# Single swaps in a nanobody designed against ribosomal protein uL24

The target was large ribosomal subunit protein uL24 from an unclassified Candidatus Sumerlaeota.

Target sequence: MASRIRKGDLVYVASGDDKGVTGRVLTVLPREGKAIVEKVNMVTKHRRARGRGQVGGMVTQEAPIHLSKLALVDPKTSQPVRIRWEIRPDGTKARLSKKSGATI

Starting nanobody, numbered sequentially along the chain: QVQLVESGGGLVQPGGSLRLSCVDSRSLLRRNTANWYRQAPGKERELVAALFLVLPPNYADSVKGRFTISRDNAKNTVYLQMRDLKPEDTAVYYCNLLVLDEDGDTPWGQGTQVTVSS

In silico complex, binder last:
């Protein structure tokens, strides 16, 4: 099944605390219907202190975000894009902009 | 609900410089990608530069090395610094934010005219 959002895509966060941020998809998690997007949905984890005099610290990292919260952005226009699919003669699917018809 | 005002255009000689400004009275520039576009007579509007929050800026090939996009969050302003201007840079320049419009349309402002005399 062809995925609407792929690794490397430029995406806009449409809802939540990060609404308005545009970022690059680092990883797609198809089984969960989520993706990891660079610098989006940052969460804090605690690292345990491991040495004398060392204080455990906070580490921030990207947590998975639901694909439904992401809109695809066309890097050529820097605008949100809706897609349609076109099946090529070799059976593969091309991802096209609904407005322009251009391959994304 | 986004209202952006472009300014700073004018008439300039080839090789000259201009700095365009894009002001957002609603203070949305701090959290959104800001874009500059241009439209020359008889041509379609094209992306000139995109200023992201967390990614490097993106420029059209025709302006790389000559134009610089930047922002001043204290002034709620995005700039397009244009250097080494050429007659083919003549156009109306528009700024816009990358936001979703639930009506499907994003209104454009009036833009600012840049004219490079030849």
């Amino acid at each position: 099944m062809a995925s609407r959002i792929r690794k490397g895509d430029l995406v806009y966060v449409a809802s939540g605390d990060d609404k308005g941020v545009t970022g690059r998809v680092l990883t797609v998690l198809p089984r969960e219907g989520k993706a990891i997007v660079e610098k989006v949905n940052m969460v804090t984890k605690h690292r345990r202190a491991r040495g004398r005099g060392q204080v455990g610290g906070m580490v921030t990292q990207e947590a998975p975000i639901h694909l439904s919260k992401l809109a695809l952005v066309d890097p050529k226009t820097s605008q949100p894009v809706r897609i349609r699919w076109e099946i090529r003669p070799d059976g593969t699917k091309a991802r096209l902009s609904k407005k322009s018809g251009a391959t994304i | 609900q986004v209202q952006l005002v472009e300014s700073g255009g004018g008439l300039v000689q080839p090789g000259g410089s201009l700095r365009l400004s894009c002001v957002d009275s609603r203070s949305l520039l701090r959290r959104n990608t800001a874009n500059w576009y241009r439209q020359a007579p008889g041509k379609e509007r094209e992306l000139v530069a995109a200023l992201f929050l967390v990614l490097p800026p993106n420029y059209a090939d025709s302006v790389k090395g000559r134009f610089t996009i930047s922002r001043d969050n204290a002034k709620n302003t995005v700039y397009l610094q244009m250097r080494d201007l050429k007659p083919e840079d003549t156009a109306v320049y528009y700024c816009n934010l990358l936001v979703l419009d639930e009506d499907g349309d994003t209104p454009w402002g009036q833009g600012t005219q840049v004219t490079v005399s030849s």

The structures and binding effects described here, however plausible, were computed and not measured.

## L to F at position 55

The first mutant changed L to F at position 55 in CDR2, where the leucine had rested against target G23. The swap was predicted to be strongly deleterious, and the starting design remained the parent sequence. No reliable complex emerged. Glycine exposes the target's backbone, and a rigid ring may have fitted this surface less well than leucine.

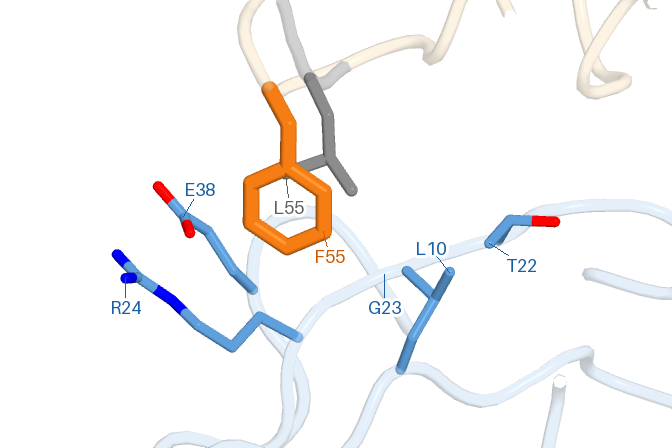
L to F at position 55 near target T22, G23 and R24, with the old side chain gray, the new one orange and target residues blue. Each close-up shows one of several predicted models, with close polar atoms joined by dashes; only those that persist from model to model count as bonds in the text.

## N to R at position 58

N58 of CDR2 only grazed target P75 before it was changed to R. This was predicted to be neutral and was not adopted. The arginine lay against P75 and hydrogen-bonded to its backbone, while binder L53 and V54 reached target V21. However, binder R31 lost its hydrogen bond to the backbone of target D17, so gains and losses may have cancelled.

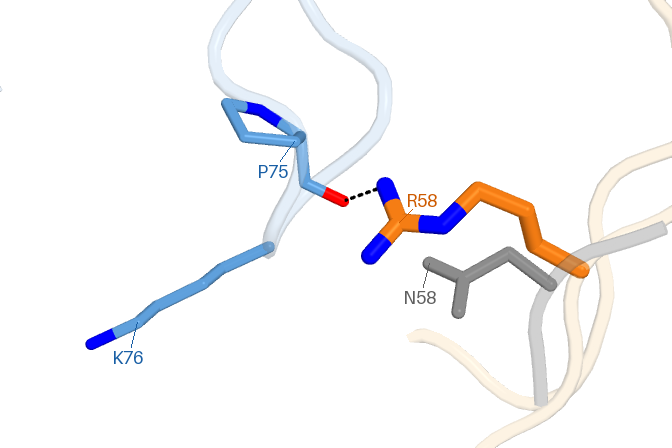
N to R at position 58, beside target P75 and K76.

## V to P at position 99

The swap of V to P at position 99 replaced a CDR3 residue that made only marginal contact with target Y12. By the model, the mutant was far less likely to bind, and it was dropped. Its placement on the target was uncertain. Proline restricts the backbone and lacks an amide hydrogen, so it may have distorted the segment carrying the neighbouring contact residues L98 and L100.

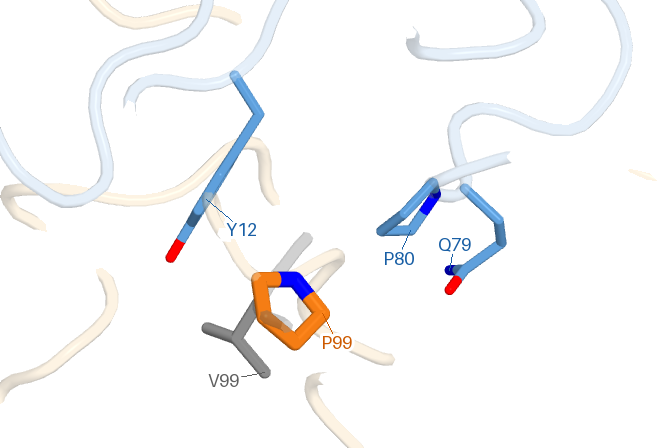
V to P at position 99, overlaid on the parent's pose, with target Y12, Q79 and P80.

## L to F at position 98

In CDR3, L98 sat among target Y12, V73, Q79 and P80. Changing L to F here was expected to reduce affinity sharply, so leucine stayed. The mutant could not be positioned with confidence. Although both side chains are hydrophobic, this enclosed site probably had too little room for a phenyl ring.

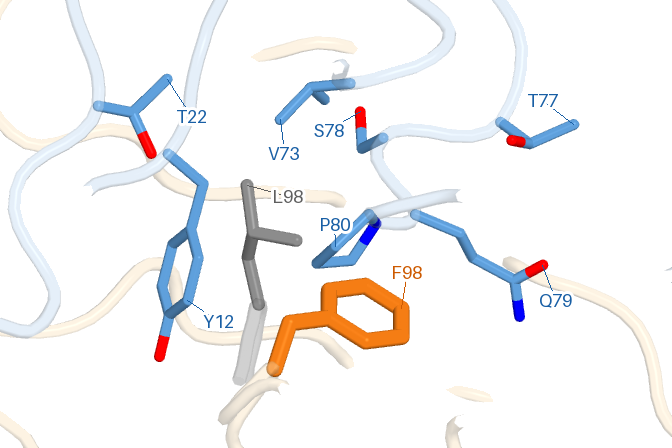
L to F at position 98, among target Y12, V73, Q79 and P80.

## L to I at position 100

This mutant changed L to I at position 100, a CDR3 site in contact with target Y12, A14 and P80. It was superior by the score and became the parent sequence.

The isoleucine still touched Y12 and P80, though not A14, and its backbone now hydrogen-bonded to Y12. Binder D101 gained a salt bridge with target K19, while binder L98 lost contact with P80. Isoleucine branches close to the backbone and favors an extended chain, which may have aligned CDR3 for the new polar contacts while preserving hydrophobic bulk.

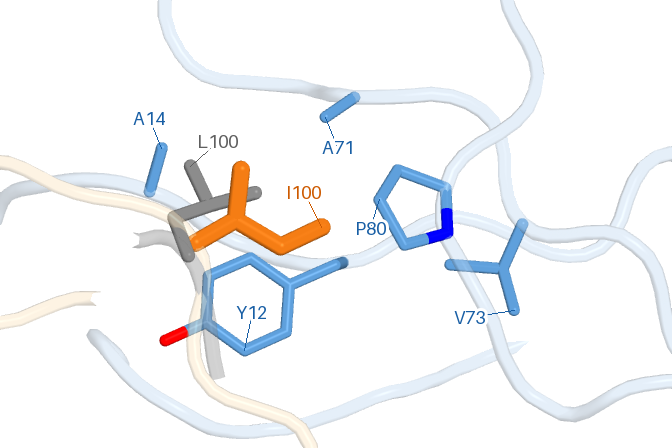
L to I at position 100, with target Y12, A14 and P80.

## R to W at position 31

In the new parent sequence, R31 of CDR1 hydrogen-bonded to the backbone of target D17 and K19 and lay against V21. The swap of R to W was predicted to be highly deleterious and was discarded. The modelling gave no dependable binding pose. A bulky indole probably could not reproduce the way arginine's flexible chain presents hydrogen-bond donors to backbone carbonyls.

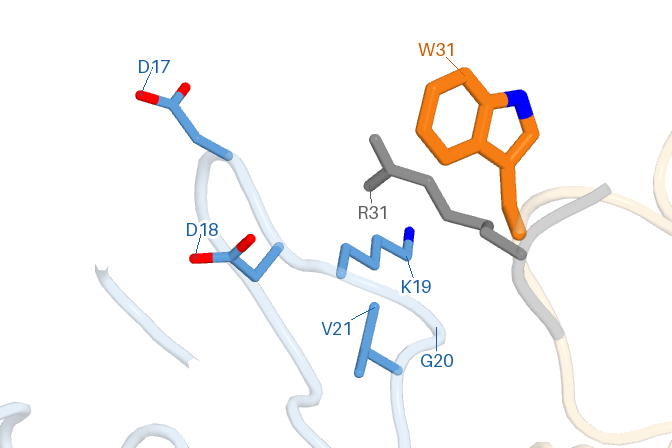
R to W at position 31, overlaid on the parent's pose, with target D17, K19 and V21.

## V to T at position 54

V54 in CDR2, which leaned on target K39, was changed to T. The swap was expected to enhance affinity, and it was carried forward in the parent sequence alongside I100.

Threonine kept the K39 contact, and binder R31 gained one with target G20. Threonine resembles valine in shape but carries a hydroxyl, which may have suited the polar surroundings of a lysine better. No new hydrogen bond appeared at this position, so that explanation remained tentative.

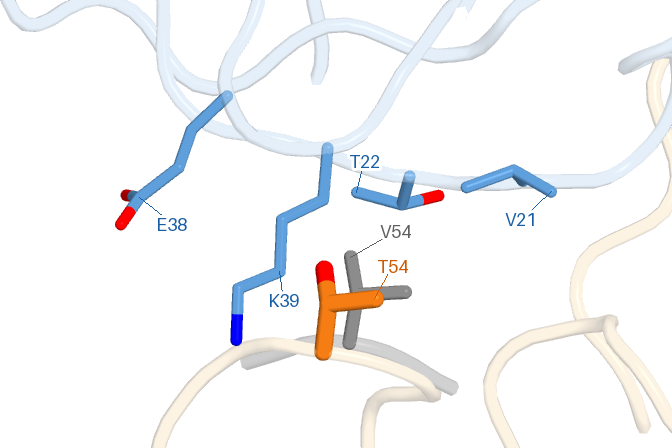
V to T at position 54, near target E38 and K39.

## R to Q at position 31

Binder R31 now touched target G20 and V21 as well as bonding to the backbone of D17 and K19. The mutant with R to Q at this position was far inferior by the score, and arginine was retained.

Glutamine only brushed G20 and V21 and lacked the backbone hydrogen bonds, presumably because it is shorter and uncharged. Binder L55 gained contact with target R24, but framework Y37 lost its hydrogen bond to the backbone of target S78, and framework L47 parted from target K76.

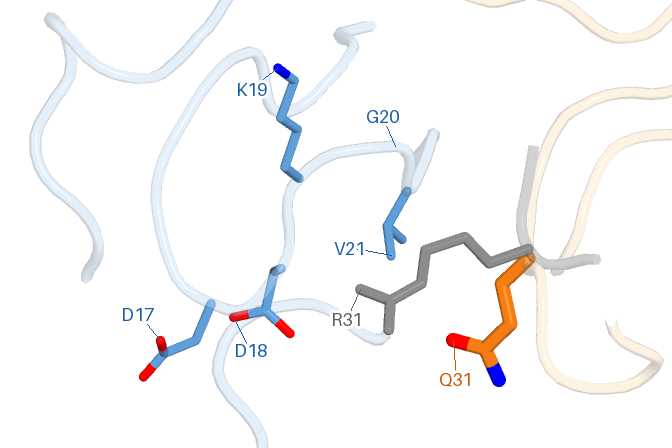
R to Q at position 31, facing target D17, K19, G20 and V21.

## N to R at position 58, with T54 and I100 present

The swap of N to R at position 58 was repeated in the current parent sequence, where the asparagine already hydrogen-bonded to the backbone of target P75. This time a large loss of affinity was predicted, and the mutant was set aside.

Arginine made that bond too and lay against P75, but binder R31 and N32 lost target G20, and binder L55 lost target G23. With the bond already available to asparagine, the longer side chain probably offered little and shifted the nanobody. The same swap thus had different predicted effects in different backgrounds.

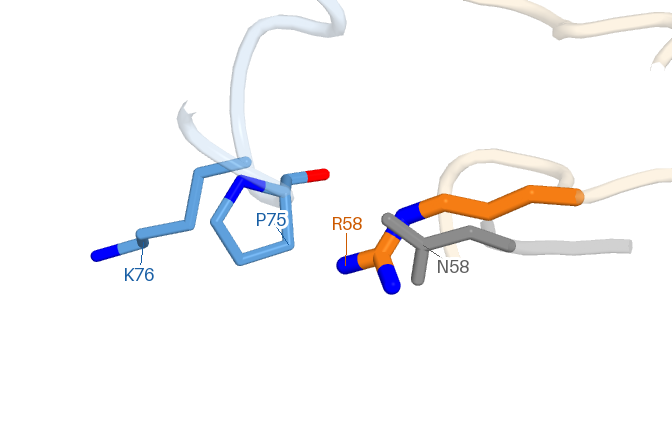
N to R at position 58 in the updated parent sequence, beside target P75 and K76.

## I to V at position 100

Binder I100 contacted target Y12 and P80 and made a backbone hydrogen bond to Y12. Shortening it from I to V made binding much less likely, by the model, so isoleucine was kept.

Valine touched both residues but lost the hydrogen bond. Binder N35 gained a bond to the backbone of target S78, and binder L98 reached target Q79 and P80. Meanwhile, binder R31 lost target G20 and V21, and binder N32 lost G20. Branching alone seemed insufficient, and isoleucine's extra carbon may have helped to seat the whole interface.

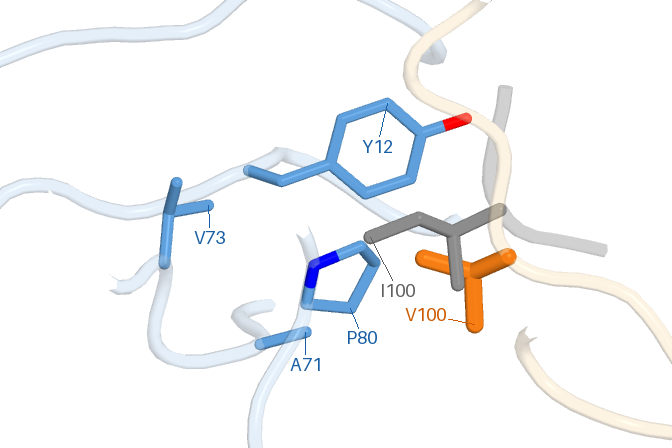
I to V at position 100, with target Y12 and P80.

## T to E at position 33

The next mutant carried T to E at position 33, where the CDR1 threonine had hydrogen-bonded to target T22. Affinity was expected to fall steeply, and the swap was rejected. No trustworthy arrangement of the two proteins was found. Glutamate was probably too long for this close pairing of threonines, and partly burying its charge could have added a penalty.

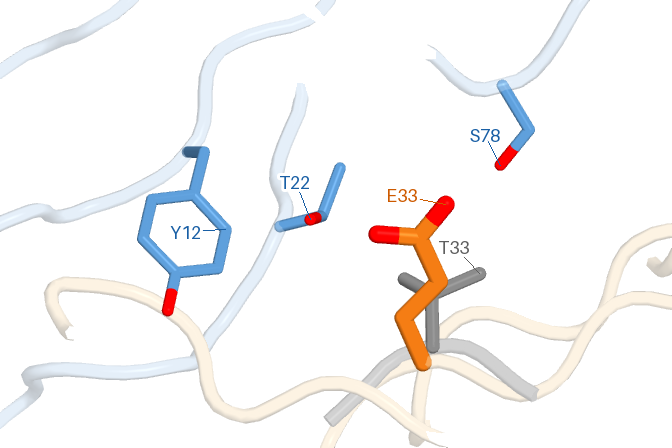
T to E at position 33, overlaid on the parent's pose, with target Y12, T22 and S78.

## R to M at position 31

Changing R to M at position 31 replaced the side chain that bonded to the backbone of target D17 and K19 and rested on G20 and V21. The predicted effect was severely deleterious, leaving the parent sequence unchanged. The mutant had no well-defined pose. Methionine mimics arginine's flexible stem but not its charged, hydrogen-bonding tip, suggesting that nonpolar contact alone was not enough.

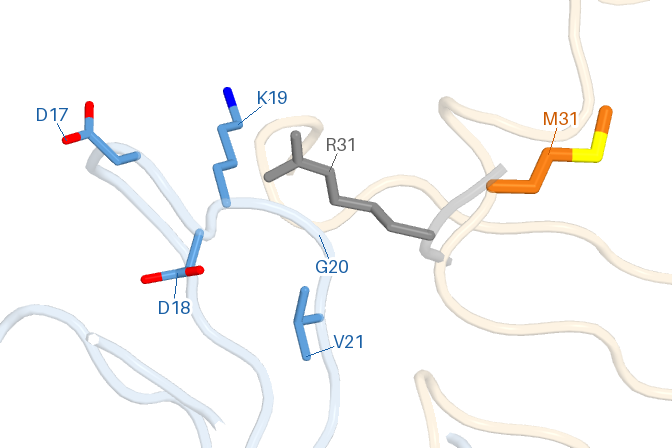
R to M at position 31, overlaid on the parent's pose, with target D17, K19, G20 and V21.

## N to Y at position 58

Binder N58, the hydrogen-bond partner of the target P75 backbone, was changed to Y. By the score this mutant was markedly inferior, and it was not pursued. Tyrosine scarcely reached P75 and made no hydrogen bond to it, while binder R31 lost target G20. The rigid ring probably could not put a donor where the compact amide had placed one.

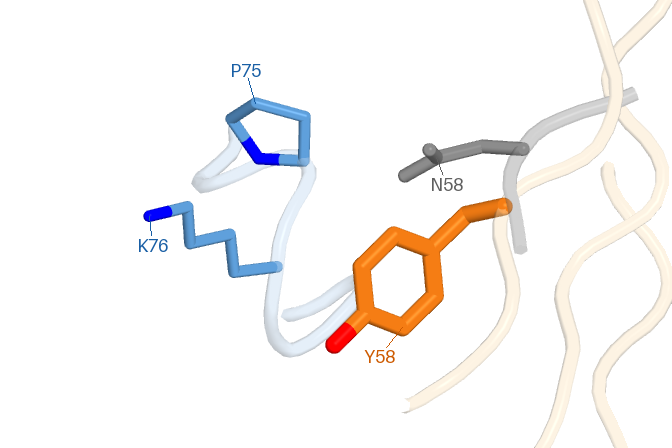
N to Y at position 58, beside target P75 and K76.

## R to S at position 31

Another mutant changed R to S at position 31, where arginine engaged the target loop at D17, K19 and G20, along with V21. The model judged it far less likely to bind, and R31 stayed. The predicted placement was unreliable. Serine can donate a hydrogen bond, but it was presumably too short to reach the loop.

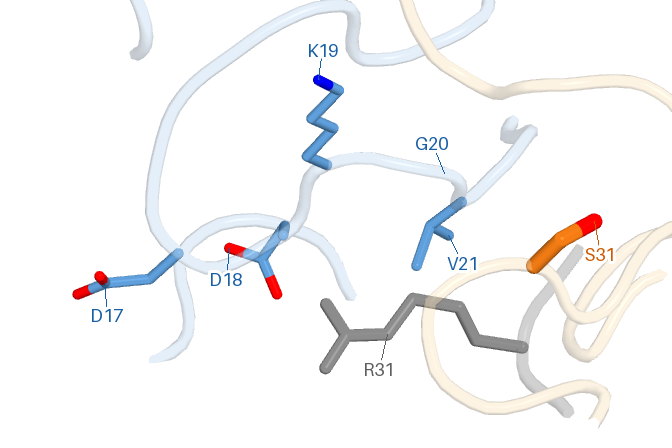
R to S at position 31, overlaid on the parent's pose, with target D17, K19, G20 and V21.

## L to Y at position 53

L53 of CDR2 lay against target V21 and was changed to Y. The swap was expected to leave affinity about the same, and the parent sequence kept leucine. Tyrosine preserved the V21 contact, while binder R31 exchanged its contact with target G20 for one with D18. The site apparently had room for a ring but gained nothing from it.

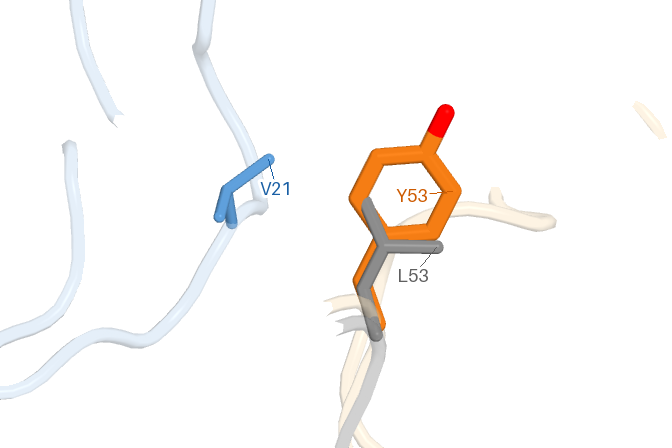
L to Y at position 53, against target V21.

## R to Y at position 31

The swap of R to Y at position 31 again replaced the residue that bonded to the target backbone at D17 and K19 and touched G20 and V21. A large reduction in affinity was expected, so it was not taken forward. No convincing complex was obtained. Tyrosine has length and a hydroxyl, but its stiff, neutral side chain probably could not match arginine's hold on the loop.

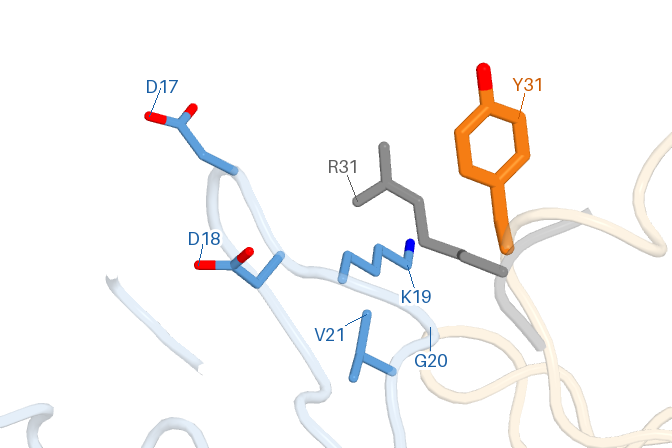
R to Y at position 31, overlaid on the parent's pose, with target D17, K19, G20 and V21.

## A to Y at position 50

A50 in CDR2 made only slight contact with target S78. The mutant with A to Y here ranked far below the parent sequence by the score and was discarded. Its position on the target was unresolved. Sparse contact need not mean free space, and a tyrosine may have crowded the area where binder N35, Y37 and L47 met S78.

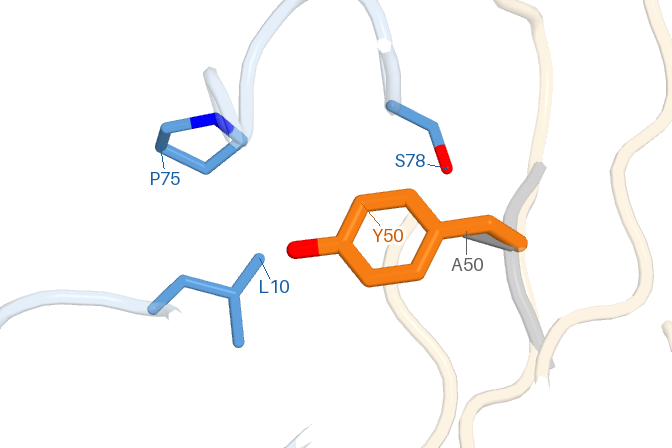
A to Y at position 50, overlaid on the parent's pose, with target L10, P75 and S78.

## R to H at position 31

Binder R31, with its hydrogen bonds to the target backbone at D17 and K19 and its contacts with G20 and V21, was changed to H. This swap was predicted to be strongly deleterious and was not kept. The model settled on no credible pose. Histidine is shorter and mostly uncharged at neutral pH, so it probably lacked the reach and donor geometry of arginine.

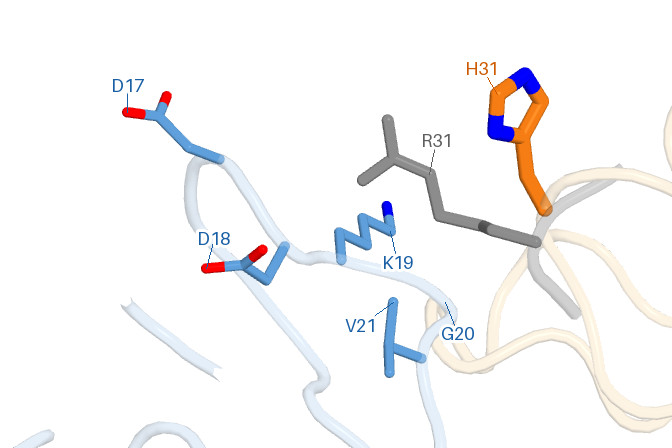
R to H at position 31, overlaid on the parent's pose, with target D17, K19, G20 and V21.

## The resulting design and the target's preferences

The best design combined L to I at position 100 with V to T at position 54. It was far superior to the start by the score, although its predicted interface was only moderately confident.

Final sequence: QVQLVESGGGLVQPGGSLRLSCVDSRSLLRRNTANWYRQAPGKERELVAALFLTLPPNYADSVKGRFTISRDNAKNTVYLQMRDLKPEDTAVYYCNLLVIDEDGDTPWGQGTQVTVSS

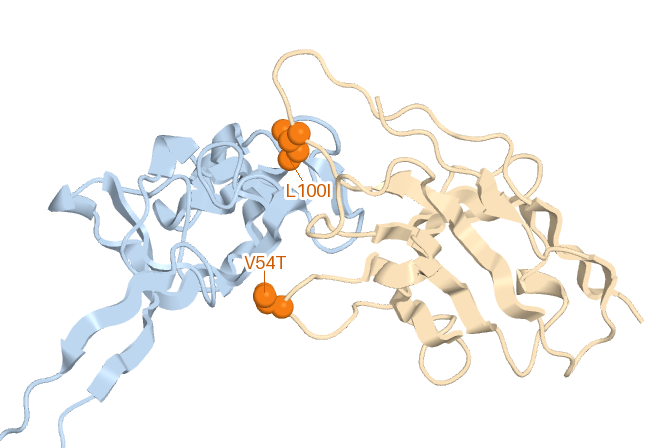
The final complex, with the target pale blue, the nanobody pale orange and the side chains that differ from the start as orange spheres.

The predictions favored arginine at binder position 31, reaching the backbone of target D17 and K19. W, Q, M, S, Y and H all fared far worse there. They also favored compact polar residues elsewhere: T33 bonding to target T22, N58 bonding to the backbone of target P75, and T54 beside target K39. At the target surface around Y12, V73 and P80, they preferred closely fitting aliphatic side chains, with leucine at binder position 98 and isoleucine at 100.

Binder N35, Y37 and L47 held the target stretch from K76 to Q79, binder F52 covered target L10 and T22, and binder N32 touched target G20, but these positions were never varied.

The predictions argued against aromatic rings at binder positions 50, 55, 58 and 98, although tyrosine was tolerated at 53. They also disfavored glutamate at 33, proline at 99, valine at 100 and, once T54 and I100 were present, arginine at 58. Overall, they favored small adjustments of shape and polarity that preserved the hydrogen bonds to the target's backbone.